# Nanobody mutations against NADH dehydrogenase assembly factor 3

The target was NADH dehydrogenase [ubiquinone] 1 alpha subcomplex assembly factor 3 from an Alphaproteobacteria bacterium.

Target sequence: MMEIDERDDPRLPLVKGYGPDHFTLAGVRVEGAVLVLPEGWVRLGPLSLDEVGPAHLEALQEADPPIDLLLLGTGARWQEIPSSIARLLKTMDVRAESMASAAAARTFNVLLLEDRRVACLLLPVGDLPSQ

Starting nanobody, numbered sequentially: QVQLQESGGGLVQAGGSLRLSCTYSGQGAGIQNVGWFRQAPGKERETVATIEPFDGSTQYADAVKGRFTISRDNAKDTVYLEMNSLKPEDTAVYYCASVLIITPDGRYDNWGQGTQVTVSS

A model of the two together, with the target as the first chain:
């Protein structure tokens, strides 16, 4: 179990920690990949970067006020944003930045505490399956 | 918007069984948690059973453990509540509820209209 942030606000979906196959959001263990918005989170289940598609990003379109930045946590190591995801986010007018999932979670927490309309999609940091 | 429709309620004698169904439909519906709740006359609404997405983890109120089973059929967009060994104290309006985005306070914000279950002694 890795802890990310000692700050606490139980009304916010802060990423408090993670393990190989899960994240801790506001004290709740969430297994698999997760999309975190200012309002809460959407469980995405088992998911690798190359499987991310429109269905996994659907909540971004429904956000009000709109989300203008997605932090893509690509797992244990930084990976480039796949072109399919970049195109999809551009059509939604959502800027995207990728980084390792732990860094994405920390950056998300900072921006969320500054009252920014940010989201993060976090892939687990454990053993990545052979692709 | 997700729309929920309960069915399967009715009158049954104590010791009997019923199966409630909750069918959901709607544009862009990625249902996360789903649950069954109930409200007896003059009482507060209470959680009966909930089911998580993906791993299918379930939770039950103590009063119904071992007698009720919640299940989810994603191919039919339906959640079921199998109720066995029914008792008169199970008499209530049963509600299906869901959430699209899980919030830290855990509230459900999308509710069906309810279905009456009446258990006679």
């Amino acid at each position: 179990m890795m802890e990310i942030d000692e700050r606490d606000d139980p009304r916010l979906p802060l990423v408090k920690g993670y393990g190989p196959d899960h994240f801790t959001l506001a004290g709740v263990r969430v297994e698999g990949a997760v999309l975190v918005l200012p309002e809460g989170w959407v469980r995405l289940g088992p998911l690798s970067l190359d499987e991310v598609g429109p269905a996994h990003l659907e909540a971004l379109q429904e956000a009000d006020p709109p989300i203008d930045l997605l932090l893509l946590g690509t797992g244990a190591r930084w990976q480039e944003i796949p072109s399919s995801i970049a195109r999809l986010l551009k059509t939604m007018d959502v800027r995207a930045e990728s980084m390792a999932s732990a860094a994405a979670a920390r950056t998300f927490n900072v921006l969320l505490l500054e009252d920014r309309r940010v989201a993060c999609l976090l892939l687990p940091v454990g053993d990545l399956p052979s692709q | 918007q997700v729309q929920l429709q309960e069915s399967g309620g009715g009158l049954v004698q104590a010791g009997g069984s019923l199966r409630l169904s909750c069918t959901y439909s709607g544009q862009g519906a990625g249902i996360q948690n789903v649950g069954w709740f109930r409200q007896a006359p003059g009482k507060e609404r209470e959680t009966v059973a909930t089911i998580e997405p993906f791993d299918g983890s379930t939770q039950y109120a103590d009063a119904v453990k071992g007698r009720f089973t919640i299940s989810r059929d994603n191919a039919k967009d339906t959640v079921y509540l199998e109720m066995n060994s029914l008792k008169p104290e199970d008499t209530a309006v049963y509600y299906c509820a869901s959430v699209l985005i899980i919030t830290p306070d855990g509230r459900y914000d999308n509710w069906g209209q309810g279905t009456q279950v009446t258990v006679s002694s």

All structures and effects were computed, and none was measured by experiment.

Variant 1. With T103D, predicted recognition of the target was far poorer than in the starting design. The CDR3 threonine had only grazed the target's Glu39, Gly40 and Trp41. Aspartate put a negative charge near Glu39, which may have been unfavorable.

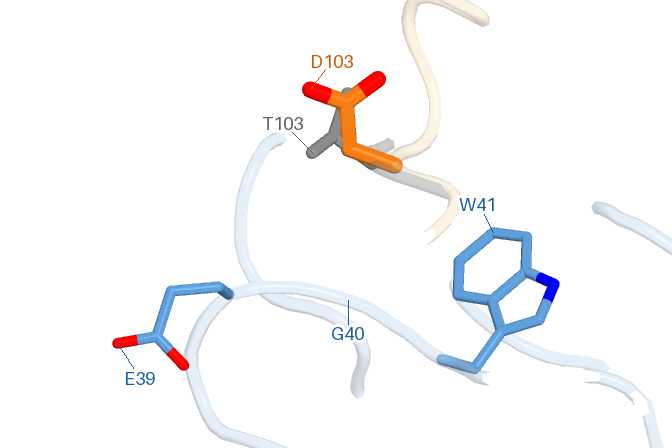
T103D beside target Glu39, Gly40 and Trp41, with the old side chain gray, the new one orange and target residues blue. Each close-up shows one of several predicted models, with close polar atoms joined by dashes; only those that persist from model to model count as bonds in the text.

Variant 2. For G28R, predicted affinity went down. Neither residue at this CDR1 position held a steady contact, but the binder's Asp55 lost its salt bridge to the target's Arg43, suggesting an indirect effect.

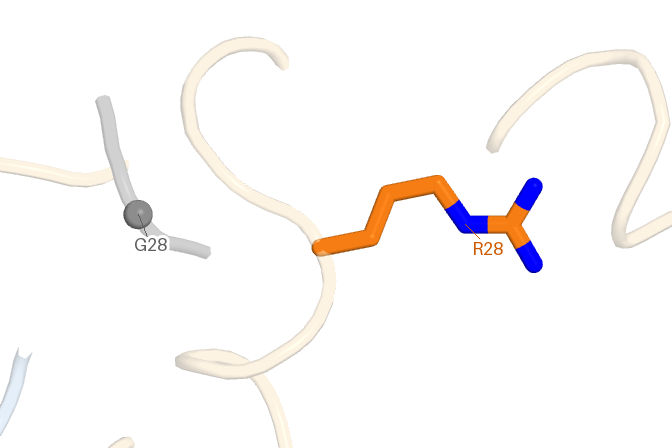
G28R, with the old binder laid onto the new pose and no target residue close enough to draw.

Variant 3. Compared with the working design, still the starting sequence, G28F+F54Y+I101Q+T103N showed a large predicted loss of affinity. No reliable binding arrangement emerged. The binder's Phe54 had rested on target Arg43, Leu44 and Gly45, and its Ile101 on Gly40 and Trp41. Both became more polar, but no single mutation could be blamed.

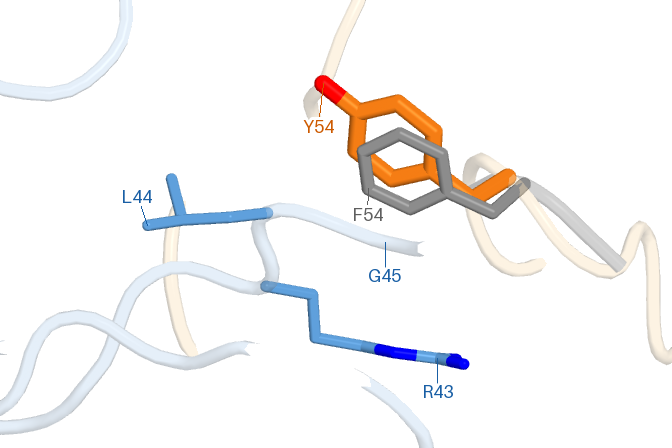
F54Y laid onto the earlier design's pose, near target Arg43, Leu44 and Gly45.

Variant 4. With F54D, modelled recognition was far poorer, and the binder could not be placed with confidence. A small, charged carboxylate presumably could not replace the CDR2 ring that had covered the target's Arg43 to Gly45 stretch.

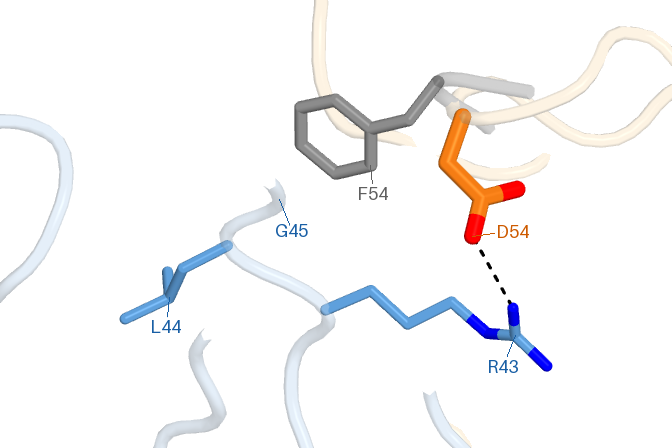
F54D near target Arg43, Leu44 and Gly45.

Variant 5. For G28A+D55K+L100I+I102P, predicted affinity fell sharply, again without a dependable model of the complex. Lysine reversed the charge that had paired with the target's Arg43. Proline lacks an amide hydrogen and may have disrupted the backbone hydrogen bond between binder position 102 and target Trp41. Either could have contributed.

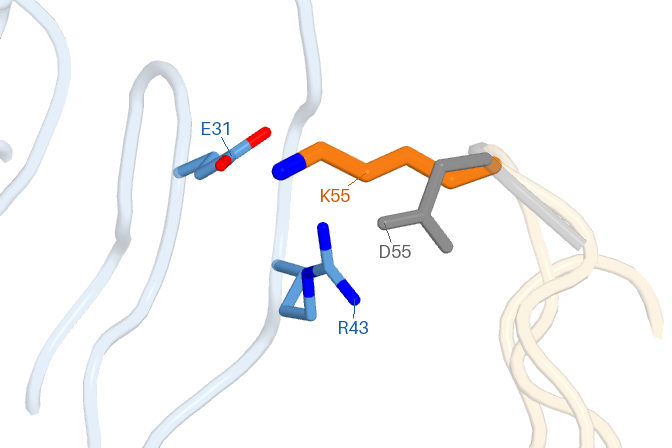
D55K laid onto the earlier design's pose, near target Glu31 and Arg43.

Variant 6. Compared with the working design, G28R+E52G+F54H+I102K showed a large computed loss of affinity. The binder shifted, and its Arg28 paired with target Glu62. However, Gly52 gave up a salt bridge to target Arg43, His54 retained only Leu44, and Lys102 brought positive charge near Arg43. Together these probably outweighed the new pair.

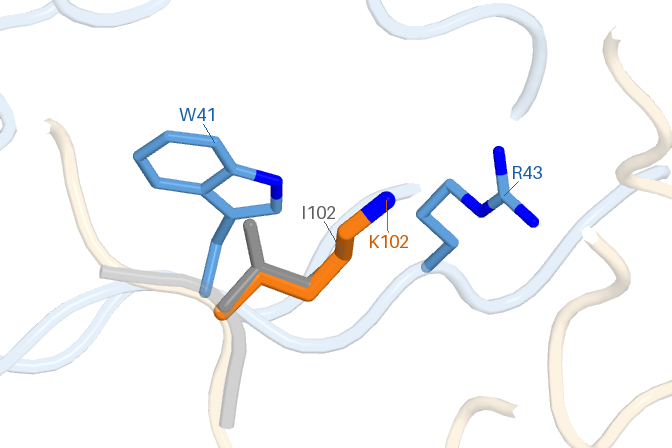
I102K beside target Trp41 and Arg43.

Variant 7. With I101L, predicted recognition improved, and this became the working design. Leucine kept the contacts with target Gly40 and Trp41 and also reached Leu37 and Glu39, suggesting that branching farther from the backbone fitted better. In CDR1, the binder's Gln32 left target Val42 and Arg43, while its Gln27 and Ile31 met Glu62 and Glu58, respectively.

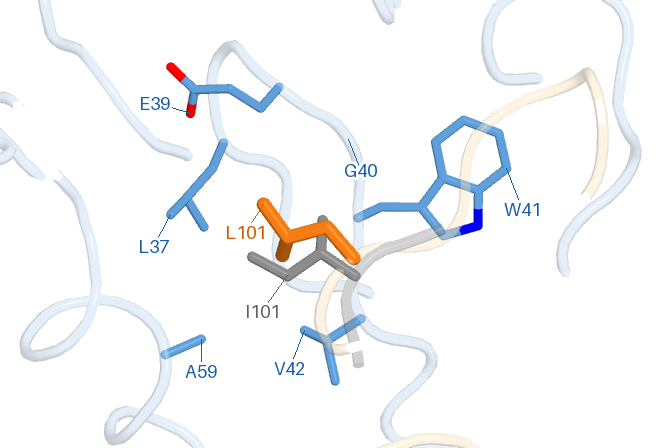
I101L among target Leu37, Glu39, Gly40, Trp41, Val42 and Ala59.

Variant 8. For L100R, predicted affinity went down. The CDR3 leucine had lain against Ala59 and Glu62 on a target helix. Arginine formed a salt bridge with Glu62, but the binder shifted and its Gln27 and Ile31 lost their helix contacts, which may have cost more than the bridge supplied.

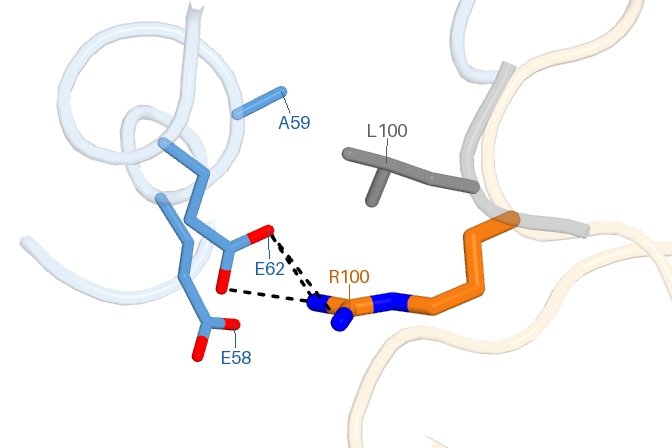
L100R facing target Glu58, Ala59 and Glu62.

Variant 9. Compared with the working design, I31R+V34M+S57A+L100R showed a predicted gain in affinity, and all four mutations were carried forward. The binder's Arg31 lay against target Ala55 and paired with Glu58, while Arg100 bridged Glu58 and Glu62 and kept the Ala59 contact. Binder Met34 and Ala57 had little or no contact. Positive charge plausibly suited this acidic helix, although L100R alone had lowered predicted affinity and evidently depended on its company.

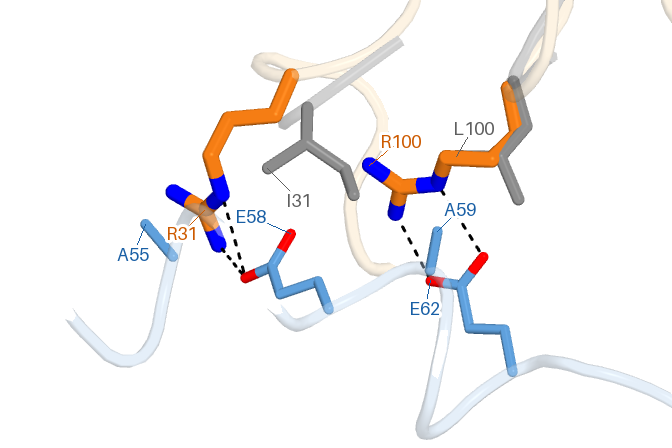
L100R and I31R facing target Ala55, Glu58, Ala59 and Glu62.

Variant 10. With P53L+R100Y+L101T+T103I, modelled recognition was far poorer, and no trustworthy placement was found. Tyrosine removed the charge that had bridged the target's glutamates, and threonine offered less nonpolar surface to target Leu37 and Trp41. Both were plausible causes, though neither was isolated.

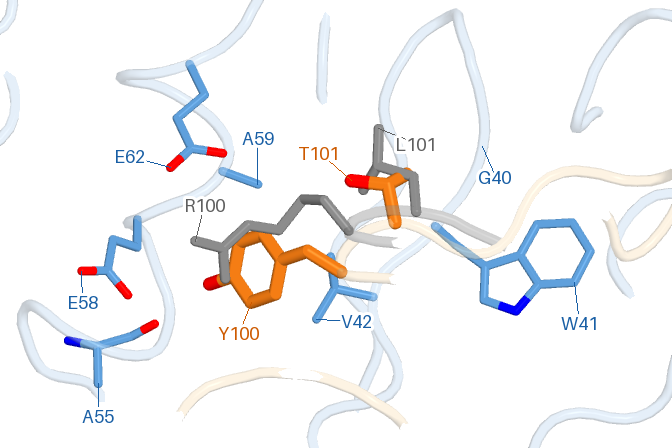
R100Y and L101T near target Gly40 to Val42, Ala55, Glu58, Ala59 and Glu62.

Variant 11. For R31K+N33Q+R100W+I102L, predicted affinity dropped steeply. The binder's Lys31 still paired with target Glu58 but no longer touched Ala55, and its Leu102 preserved the hold on Trp41. Trp100 lay against target Glu58 and Glu62 without being able to form salt bridges, a likely part of the loss.

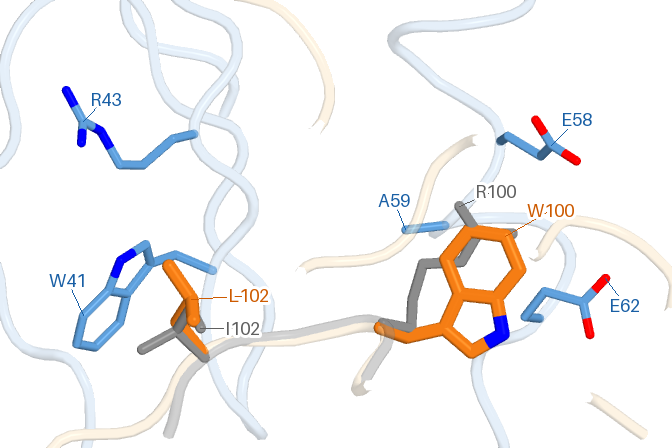
R100W and I102L near target Trp41, Arg43, Glu58, Ala59 and Glu62.

Variant 12. Compared with the working design, I102V showed essentially no change in predicted affinity and was not kept. Valine maintained both the packing and the backbone hydrogen bond with target Trp41, so isoleucine's extra carbon seemed dispensable.

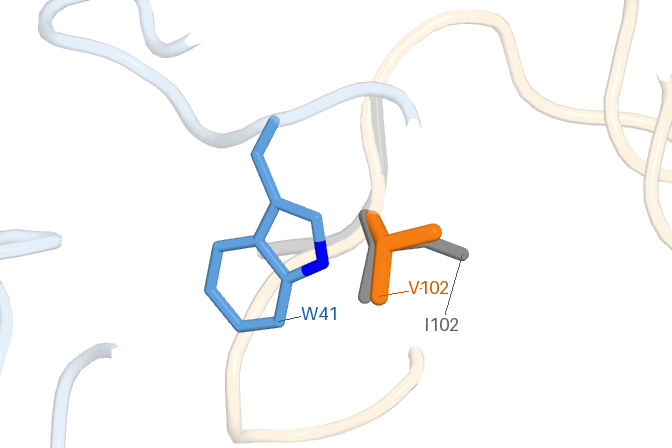
I102V against target Trp41.

Variant 13. With R31Y+P53L+R100Y+P104L, computed recognition was far poorer. The binder's Tyr100 hydrogen-bonded to the backbone of target Ala59, and its Leu104 reached Arg11 and Leu12. Yet neither arginine's pairing with the acidic helix survived, and binder position 53 lost target Val42. The missing charges were a reasonable suspect.

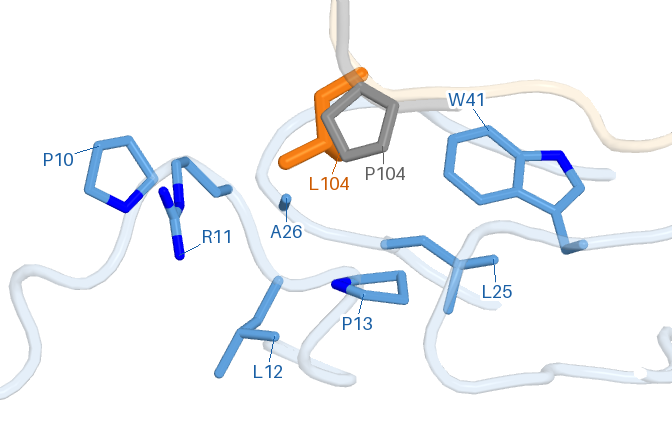
P104L near target Pro10 to Pro13, Leu25, Ala26 and Trp41.

Variant 14. For F54I, predicted affinity went down. In the working design, the ring spanned target Val42, Leu44, Ala55 and His56. Isoleucine missed Ala55, and the binder's Arg100 lost its bridge to Glu58. Hydrophobicity alone apparently could not replace the ring's breadth.

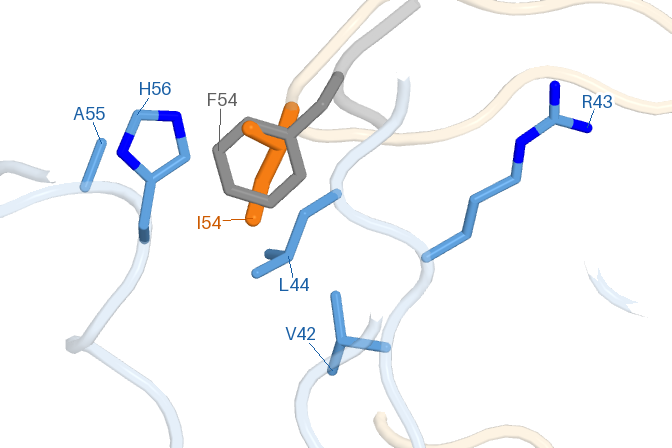
F54I among target Val42, Arg43, Leu44, Ala55 and His56.

Variant 15. Compared with the working design, P104W showed about the same predicted affinity and was set aside. This CDR3 position exchanged contacts with target Ala26 and Trp41 for contacts with the loop residues Pro10 and Arg11, seemingly an even trade.

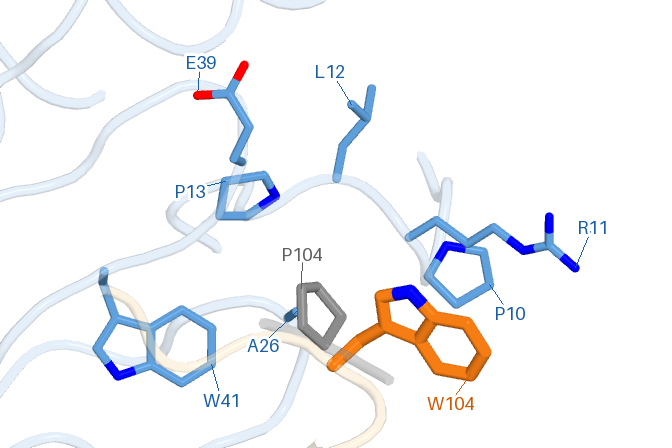
P104W near target Pro10 to Pro13, Ala26, Glu39 and Trp41.

Variant 16. With R100I, modelled recognition was poorer. Isoleucine touched target Ala59 and Glu62 but could not pair with either helix glutamate. This single mutation suggested that arginine's charge was useful in the working design, which also carried Arg31.

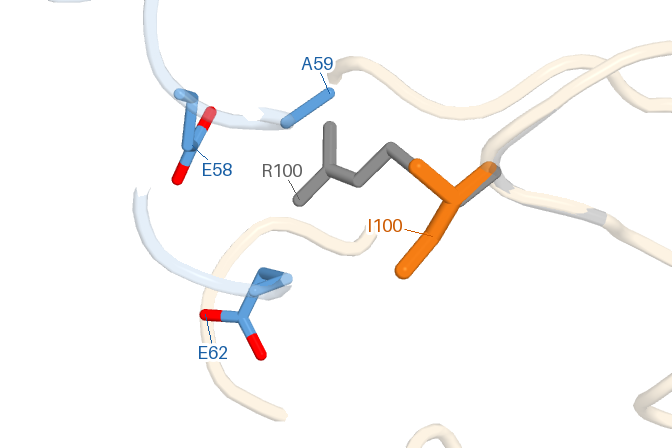
R100I facing target Glu58, Ala59 and Glu62.

Variant 17. For E52N, predicted affinity went up, and the mutation joined the working design. The CDR2 glutamate had formed a salt bridge with target Arg43, whereas asparagine hydrogen-bonded to that residue's backbone. The binder's Asp55 now packed against Arg43 and was paired with its charge, so a second acid may have been redundant.

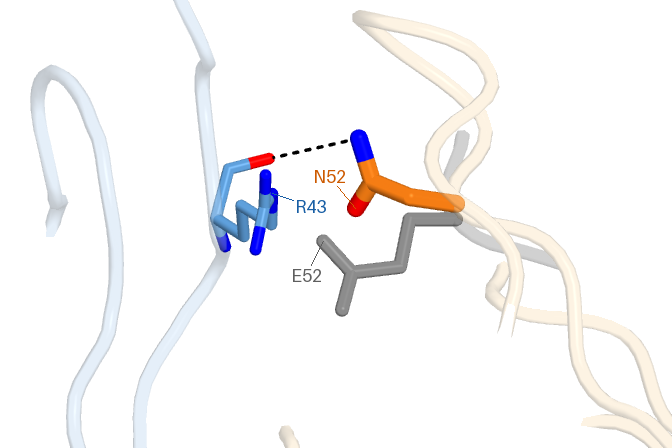
E52N beside target Arg43.

Variant 18. Compared with the working design, F54L+D55E+I102V+P104L showed a large predicted loss of affinity. The binder's Leu54 lost target Val42 and Leu44, its Glu55 failed to hold Arg43, and both its Arg31 and Arg100 lost their bridges to Glu58. Since I102V alone had been neutral earlier, the CDR2 mutations were likelier causes, though P104L could not be excluded.

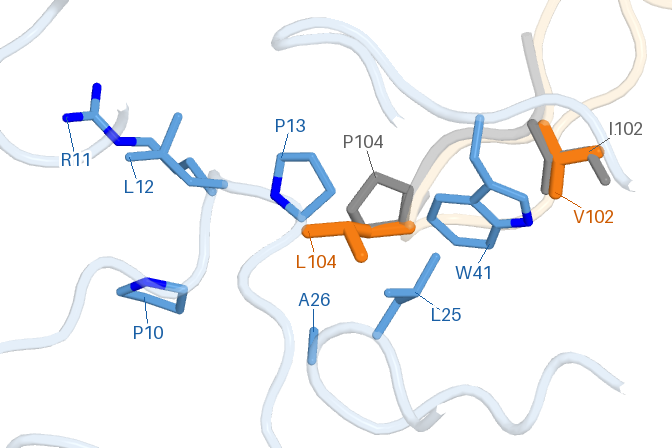
P104L and I102V near target Pro10 to Pro13, Leu25, Ala26 and Trp41.

The best design was variant 17, carrying I31R+V34M+E52N+S57A+L100R+I101L. It had a confidently modelled interface and was predicted to bind far better than the starting nanobody.

Final sequence: QVQLQESGGGLVQAGGSLRLSCTYSGQGAGRQNMGWFRQAPGKERETVATINPFDGATQYADAVKGRFTISRDNAKDTVYLEMNSLKPEDTAVYYCASVRLITPDGRYDNWGQGTQVTVSS

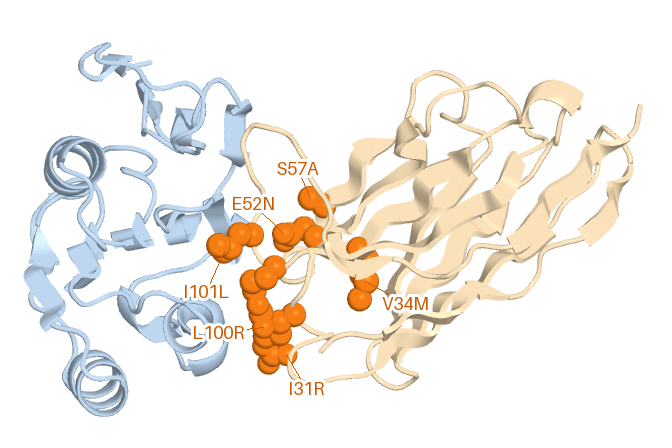
The final complex, with the target pale blue, the binder pale orange and side chains that differ from the start as orange spheres.

The predictions favored a binder that gripped both the target's Gly40 to Gly45 strand and the neighboring acidic helix. Along the strand, they favored leucine at binder position 101 and a branched nonpolar residue at 102 with its backbone bonded to target Trp41. At target Arg43, they preferred asparagine at binder position 52 for the backbone and aspartate at 55 for the charge. Binder Phe54 spanned strand and helix, and arginines at 31 and 100, introduced together, met target Glu58 and Glu62. Position 104 tolerated proline or tryptophan.

The predictions argued against replacing the binder's Phe54, placing an acid at 103 or arginine at 28, and removing the charge from Arg100 once Arg31 was present. Less certainly, because the evidence came from combined mutations, they also disfavored polar residues at 101, proline at 102 and positive charge near the target's Arg43.